Swapping residues in a nanobody against an ArsR family regulator

The target is an ArsR family DNA-binding transcriptional regulator from Verrucomicrobiales: MPKKKNPEPKPVLSDTALELIALRFRALSEPMRLKLLNLLMQQEHTVGQLVEASGSGQANVSKHLAVLRESGMIGMRKEGLSTWCYIADPVVNELCEMMCRRLREEMEAKARALAFDPKI

The starting nanobody, our first baseline, is numbered sequentially along its chain: QVQLVESGGGLVQAGGSLRLSCAASGRPSSLLVYGWFRQAPGKEREIVGAILWYQGTTYYADSVRGRVTISRDYAQNTVYLQMNSLKPEDTAVYYCAASERPRRNWKTDEGAYDYWGQGTQVTVSS

All structures here are computed models, and all binding outcomes are predictions drawn from them, not measurements.

If we swap the binder's Gln55 to Lys, where CDR2 rests against target Met41, does the hold change? Yes, it is predicted to loosen. Lys keeps Met41, reaches target Gln42 and hydrogen bonds to target Asn38, so the contacts don't explain the loss.

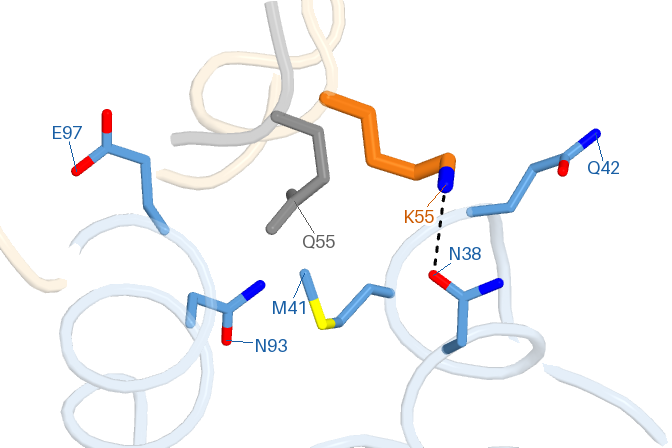
Gln55 to Lys near target Asn38, Met41 and Gln42, with the old side chain gray, the new one orange and target residues blue. In every panel, a dashed line is a polar contact in that particular model; the text goes by what most predictions agree on, which may be fewer bonds.

Binder Ser30, in CDR1, just grazes target Pro90. Should we worry about swapping Ser30 to Phe? Yes, predicted binding worsens. The ring lies against target Pro90 and Glu94, but binder Tyr54 lets go of Glu94 and binder Gln55 of Met41. The bulk may shift the nanobody at CDR2's expense.

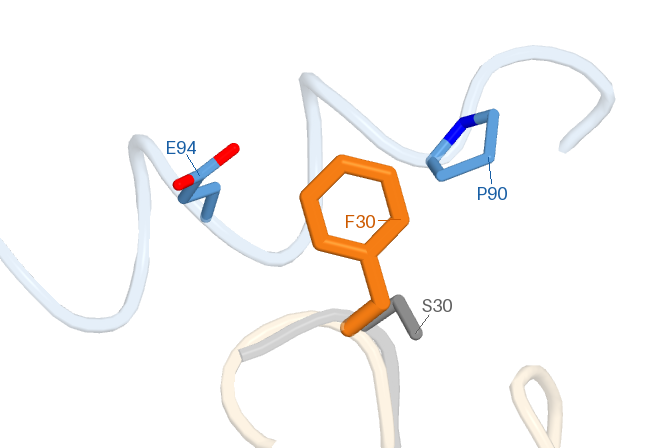
Ser30 to Phe near target Pro90 and Glu94, with the old binder laid onto the new pose.

Binder Leu32, also in CDR1, nestles against target Pro90 and Asn93. Does Leu32 to Phe bring stronger binding? No, predicted binding falls sharply. The model cannot place this variant reliably, and a rigid ring may be too large for the space.

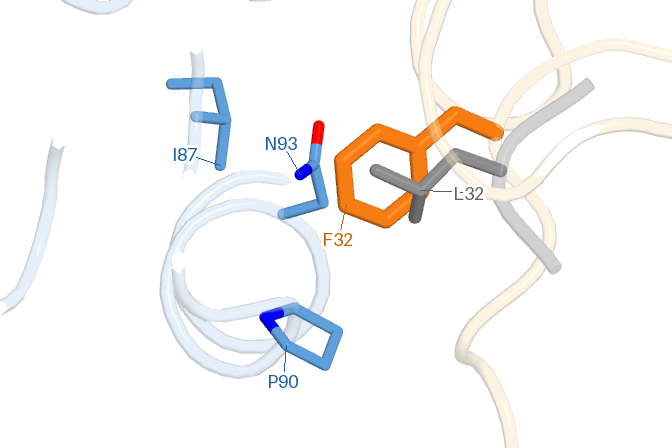
Leu32 to Phe near target Ile87, Pro90 and Asn93.

Would swapping the binder's Gln55 to Ile, on top of target Met41, make it bind less well? No, it is expected to bind about as well. Ile keeps that contact, suggesting the glutamine's amide is dispensable. With no gain, the baseline stays.

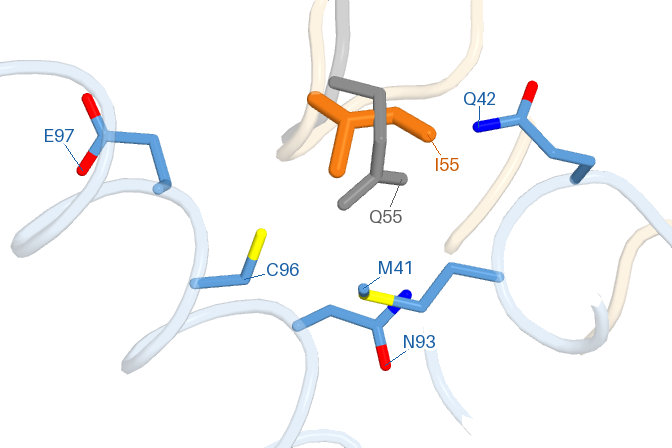
Gln55 to Ile near target Met41 and Gln42.

Binder Leu32 touches target Pro90 and Asn93, while binder Tyr54, in CDR2, touches Asn93 and Glu94. True or false: Leu32 to Ser with Tyr54 to Thr favors binding? False, the prediction is weaker binding, with no dependable pose. Shrinking both side chains may leave too little packing, though we can't apportion the blame.

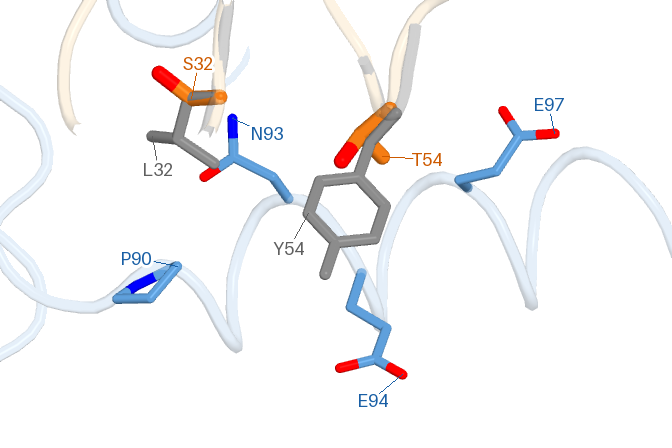
Leu32 to Ser and Tyr54 to Thr near target Pro90, Asn93 and Glu94, with the variant laid onto the earlier pose.

In CDR3, binder Trp106 hydrogen bonds to the backbone of target Gln42. If we swap Trp106 to Glu, is the grip any different? Yes, it is predicted to be far weaker, and the docking becomes uncertain. Trading a broad ring and its hydrogen bond donor for a negative charge probably suits this spot poorly, with target Glu44 nearby.

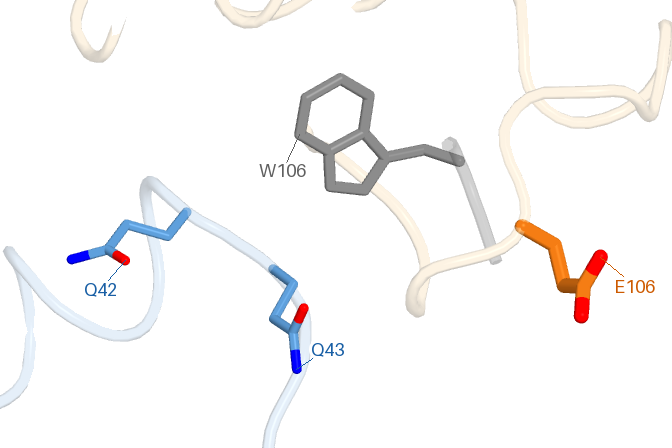
Trp106 to Glu near target Gln42 and Gln43.

Binder Tyr54 leans on target Asn93 and Glu94, whereas binder Glu100, in CDR3, makes no lasting contact. Might Tyr54 to Thr with Glu100 to Asp wreck binding? No, the pair is predicted to enhance it, and becomes the baseline.

Thr54 stays clear of the target, while Asp100 meets target Pro90 and forms a backbone hydrogen bond with Asn93. In CDR1, Arg27 gains a salt bridge to target Glu94, and Ser29 settles against Glu94 and Glu97. Binder Gln55 loses Met41, and Trp106 loses its bond to Gln42. The smaller side chains may let CDR1 move in, but neither swap can claim the credit alone.

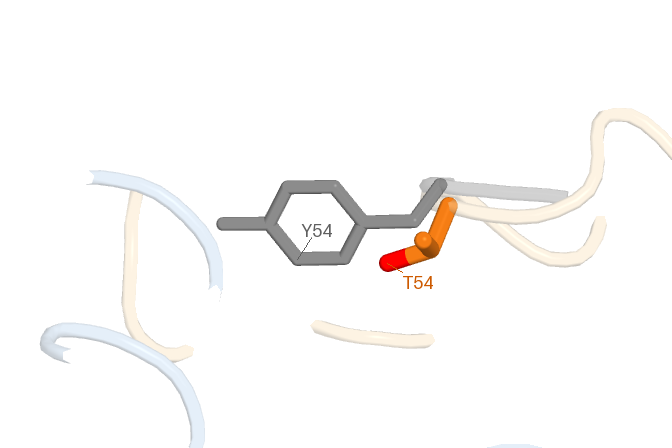
Tyr54 to Thr, with the old binder laid onto the new pose and no target residue close enough to draw.

Binder Ser29 now touches target Glu94 and Glu97, and binder Leu32 sits against Met41 and Asn93. Does Ser29 to Leu with Leu32 to Phe strengthen binding? No, modelled binding is much weaker, with no trustworthy placement. Phe32 was already costly by itself, so this round says little about Leu29.

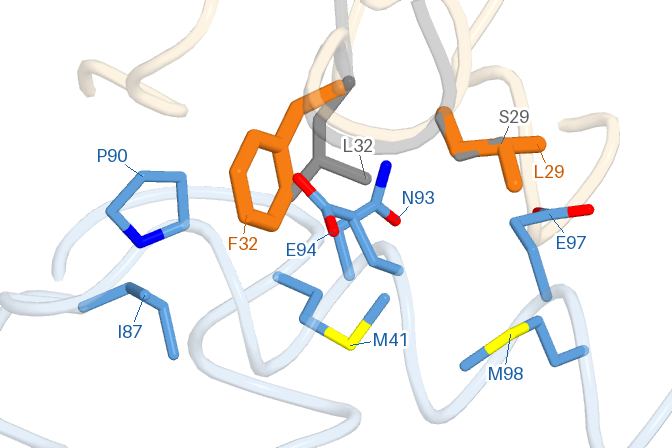
Ser29 to Leu and Leu32 to Phe near target Met41, Asn93, Glu94 and Glu97.

Binder Thr54 has no regular partner on the target. Would Thr54 to Asn bind less well than the baseline? No, it is predicted to bind better, and we carry it forward. Asn only brushes target Met41, too little contact to explain the gain.

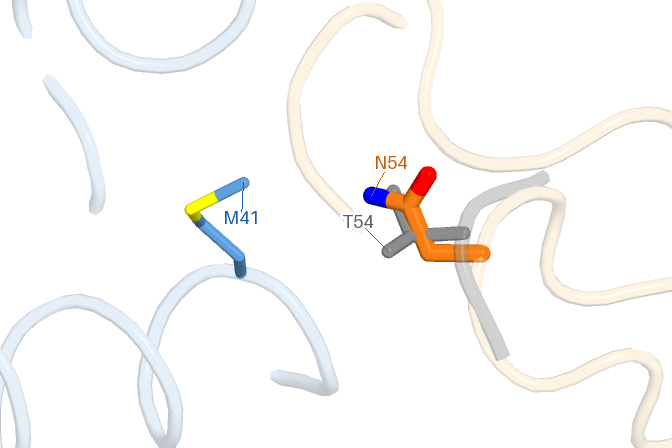
Thr54 to Asn near target Met41.

Binder Pro102, in CDR3, lies against target Met41, Gln42 and Gln43, and its backbone hydrogen bonds to that of Glu44. True or false: Pro102 to Val favors binding? True, the model predicts, so Val joins the baseline. It keeps all those contacts except Met41, while binder Gln55 loses a contact with Gln42. Valine, compact and nonpolar, likes an extended backbone and may sit more comfortably along this target loop.

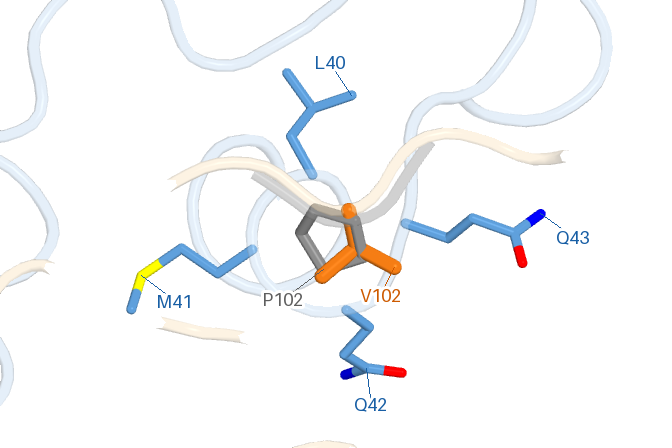
Pro102 to Val near target Met41, Gln42 and Gln43.

Binder Val102 covers target Gln42 and Gln43 and pairs backbones with Glu44. If we swap Val102 to Asn, does the hold change? Yes, it is predicted to weaken greatly. Yet Asn keeps those contacts and adds hydrogen bonds to the backbone of target Met41 and Gln42. Perhaps they fail to repay the cost of stripping water from a polar amide.

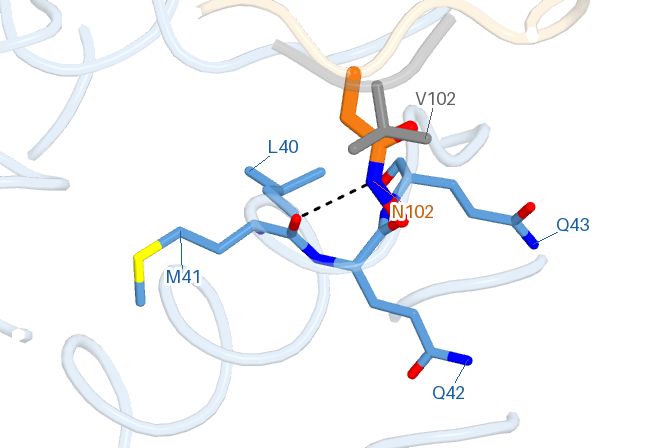
Val102 to Asn near target Met41, Gln42 and Gln43.

Binder Arg104, in CDR3, forms salt bridges with target Glu44 and Glu79, makes a backbone hydrogen bond with Glu44, and rests on Trp84, close to the like charge of Arg77. Is Arg104 to Leu cause for concern? Yes, binding is predicted to worsen. Leu keeps the hydrogen bond and touches target Gln43, Glu44 and Trp84, but both salt bridges vanish. They seem to be worth more than relief from Arg77's repulsion.

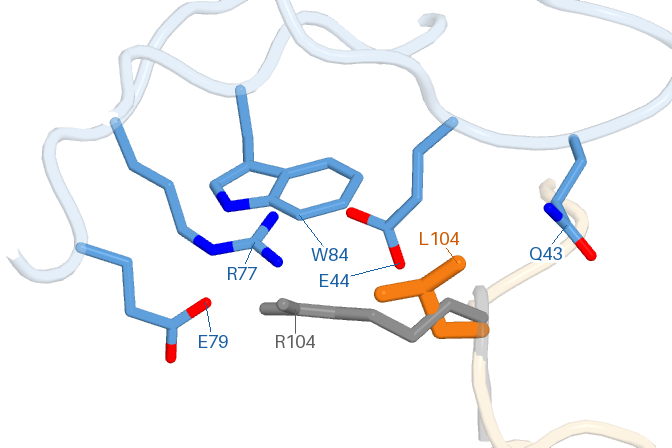
Arg104 to Leu near target Glu44, Arg77, Glu79 and Trp84.

Binder Arg27 pairs with the charge of target Glu94, and binder Ser30 touches Glu94 and has a backbone hydrogen bond with Asn93. Does Arg27 to Pro with Ser30 to Asn tighten binding? No, predicted binding drops steeply, and the model finds no convincing fit. Proline cannot make the salt bridge and may bend CDR1, though Asn30 could also contribute.

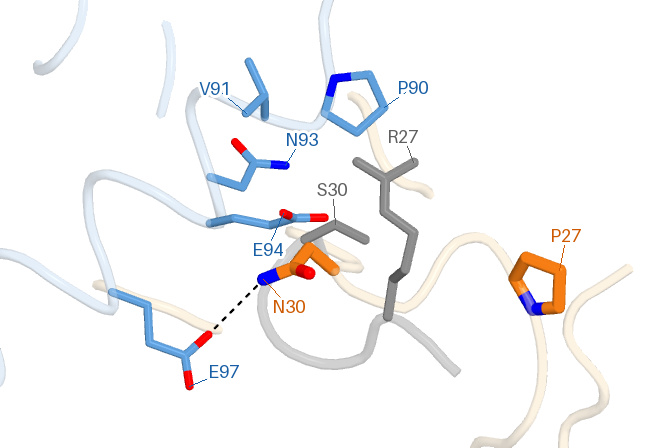
Arg27 to Pro and Ser30 to Asn near target Asn93, Glu94 and Glu97.

Binder Asn54 only skims target Met41. Would Asn54 to Asp bind less well? Yes, far less well in the prediction, which leaves the pose in doubt. The two side chains have nearly the same shape, so charge is the likely cause, perhaps through repulsion from target Glu94 and Glu97.

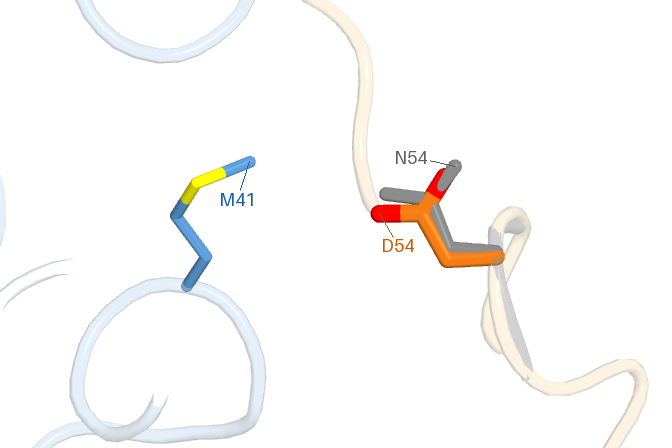
Asn54 to Asp near target Met41, with the variant laid onto the earlier pose.

Back at binder Val102, beside target Gln42, Gln43 and Glu44, true or false: Val102 to Gln favors binding? False, it is predicted to hurt badly, and no reliable complex emerges. Both amides fare poorly where Pro and Val serve, suggesting a preference for a compact nonpolar side chain.

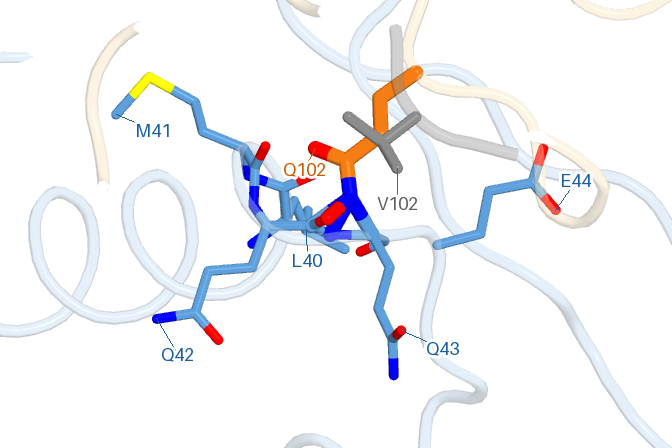
Val102 to Gln near target Gln42, Gln43 and Glu44.

If we swap the binder's Leu32 to Trp, against target Met41 and Asn93, does it hold on any differently? Yes, the predicted hold is much poorer, with no settled position. As with Phe, the ring probably demands more room than the site offers.

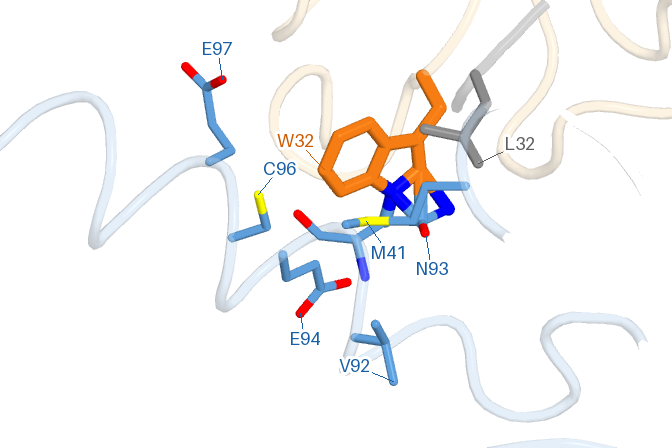
Leu32 to Trp near target Met41 and Asn93.

Binder Leu32 contacts target Met41 and Asn93, while binder Asp100 touches Pro90 and has a backbone hydrogen bond with Asn93. Should Leu32 to Phe with Asp100 to Arg worry us? Yes, predicted binding suffers heavily, and the arrangement is unclear. A long arginine might crowd Pro90, but Phe32 could account for the loss alone.

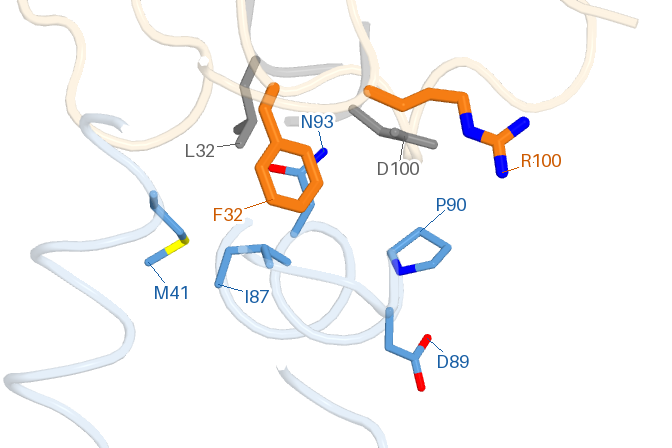
Leu32 to Phe and Asp100 to Arg near target Met41, Pro90 and Asn93.

The best design overall carries Tyr54 to Asn, Glu100 to Asp and Pro102 to Val. It is predicted to bind far better than the start, with moderate confidence in the modelled interface. Its sequence is: QVQLVESGGGLVQAGGSLRLSCAASGRPSSLLVYGWFRQAPGKEREIVGAILWNQGTTYYADSVRGRVTISRDYAQNTVYLQMNSLKPEDTAVYYCAASDRVRRNWKTDEGAYDYWGQGTQVTVSS

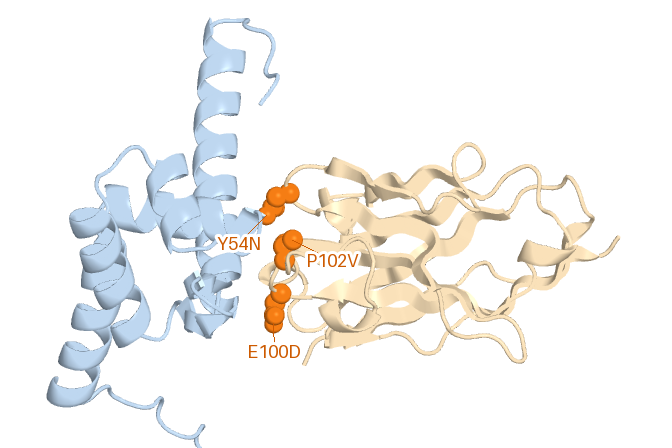
The whole final complex, with the target pale blue, the binder pale orange and the changed side chains as orange spheres.

The predictions favor a binder that spans two patches. One is the target's Gln42 to Glu44 stretch and the neighboring strands, held by CDR3. There they favor compact, nonpolar Val at 102 and positively charged Arg at 104, bridging target Glu44 and Glu79. Binder Arg101 also pairs with Glu44 and rests on target Tyr86, while Trp106 now hydrogen bonds to target Gln43.

The other is the target's helical face from Pro90 to Glu97. Here the favored design places Arg27 against Glu94, small serines at 29 and 30, and medium-sized Leu32 between target Met41 and Asn93. Its short Asp100 meets Pro90 and Asn93, and its framework Tyr74 hydrogen bonds to Glu97. At binder position 54, neutral Asn is preferred despite scant contact.

On the binder, the predictions argue against aromatic rings at 30 or 32, negative charge at 54 or 106, Lys at 55, amides at 102 and giving up the charge at 104. Extra contacts are no guarantee, since Lys55 and Asn102 both add hydrogen bonds and still lower predicted binding.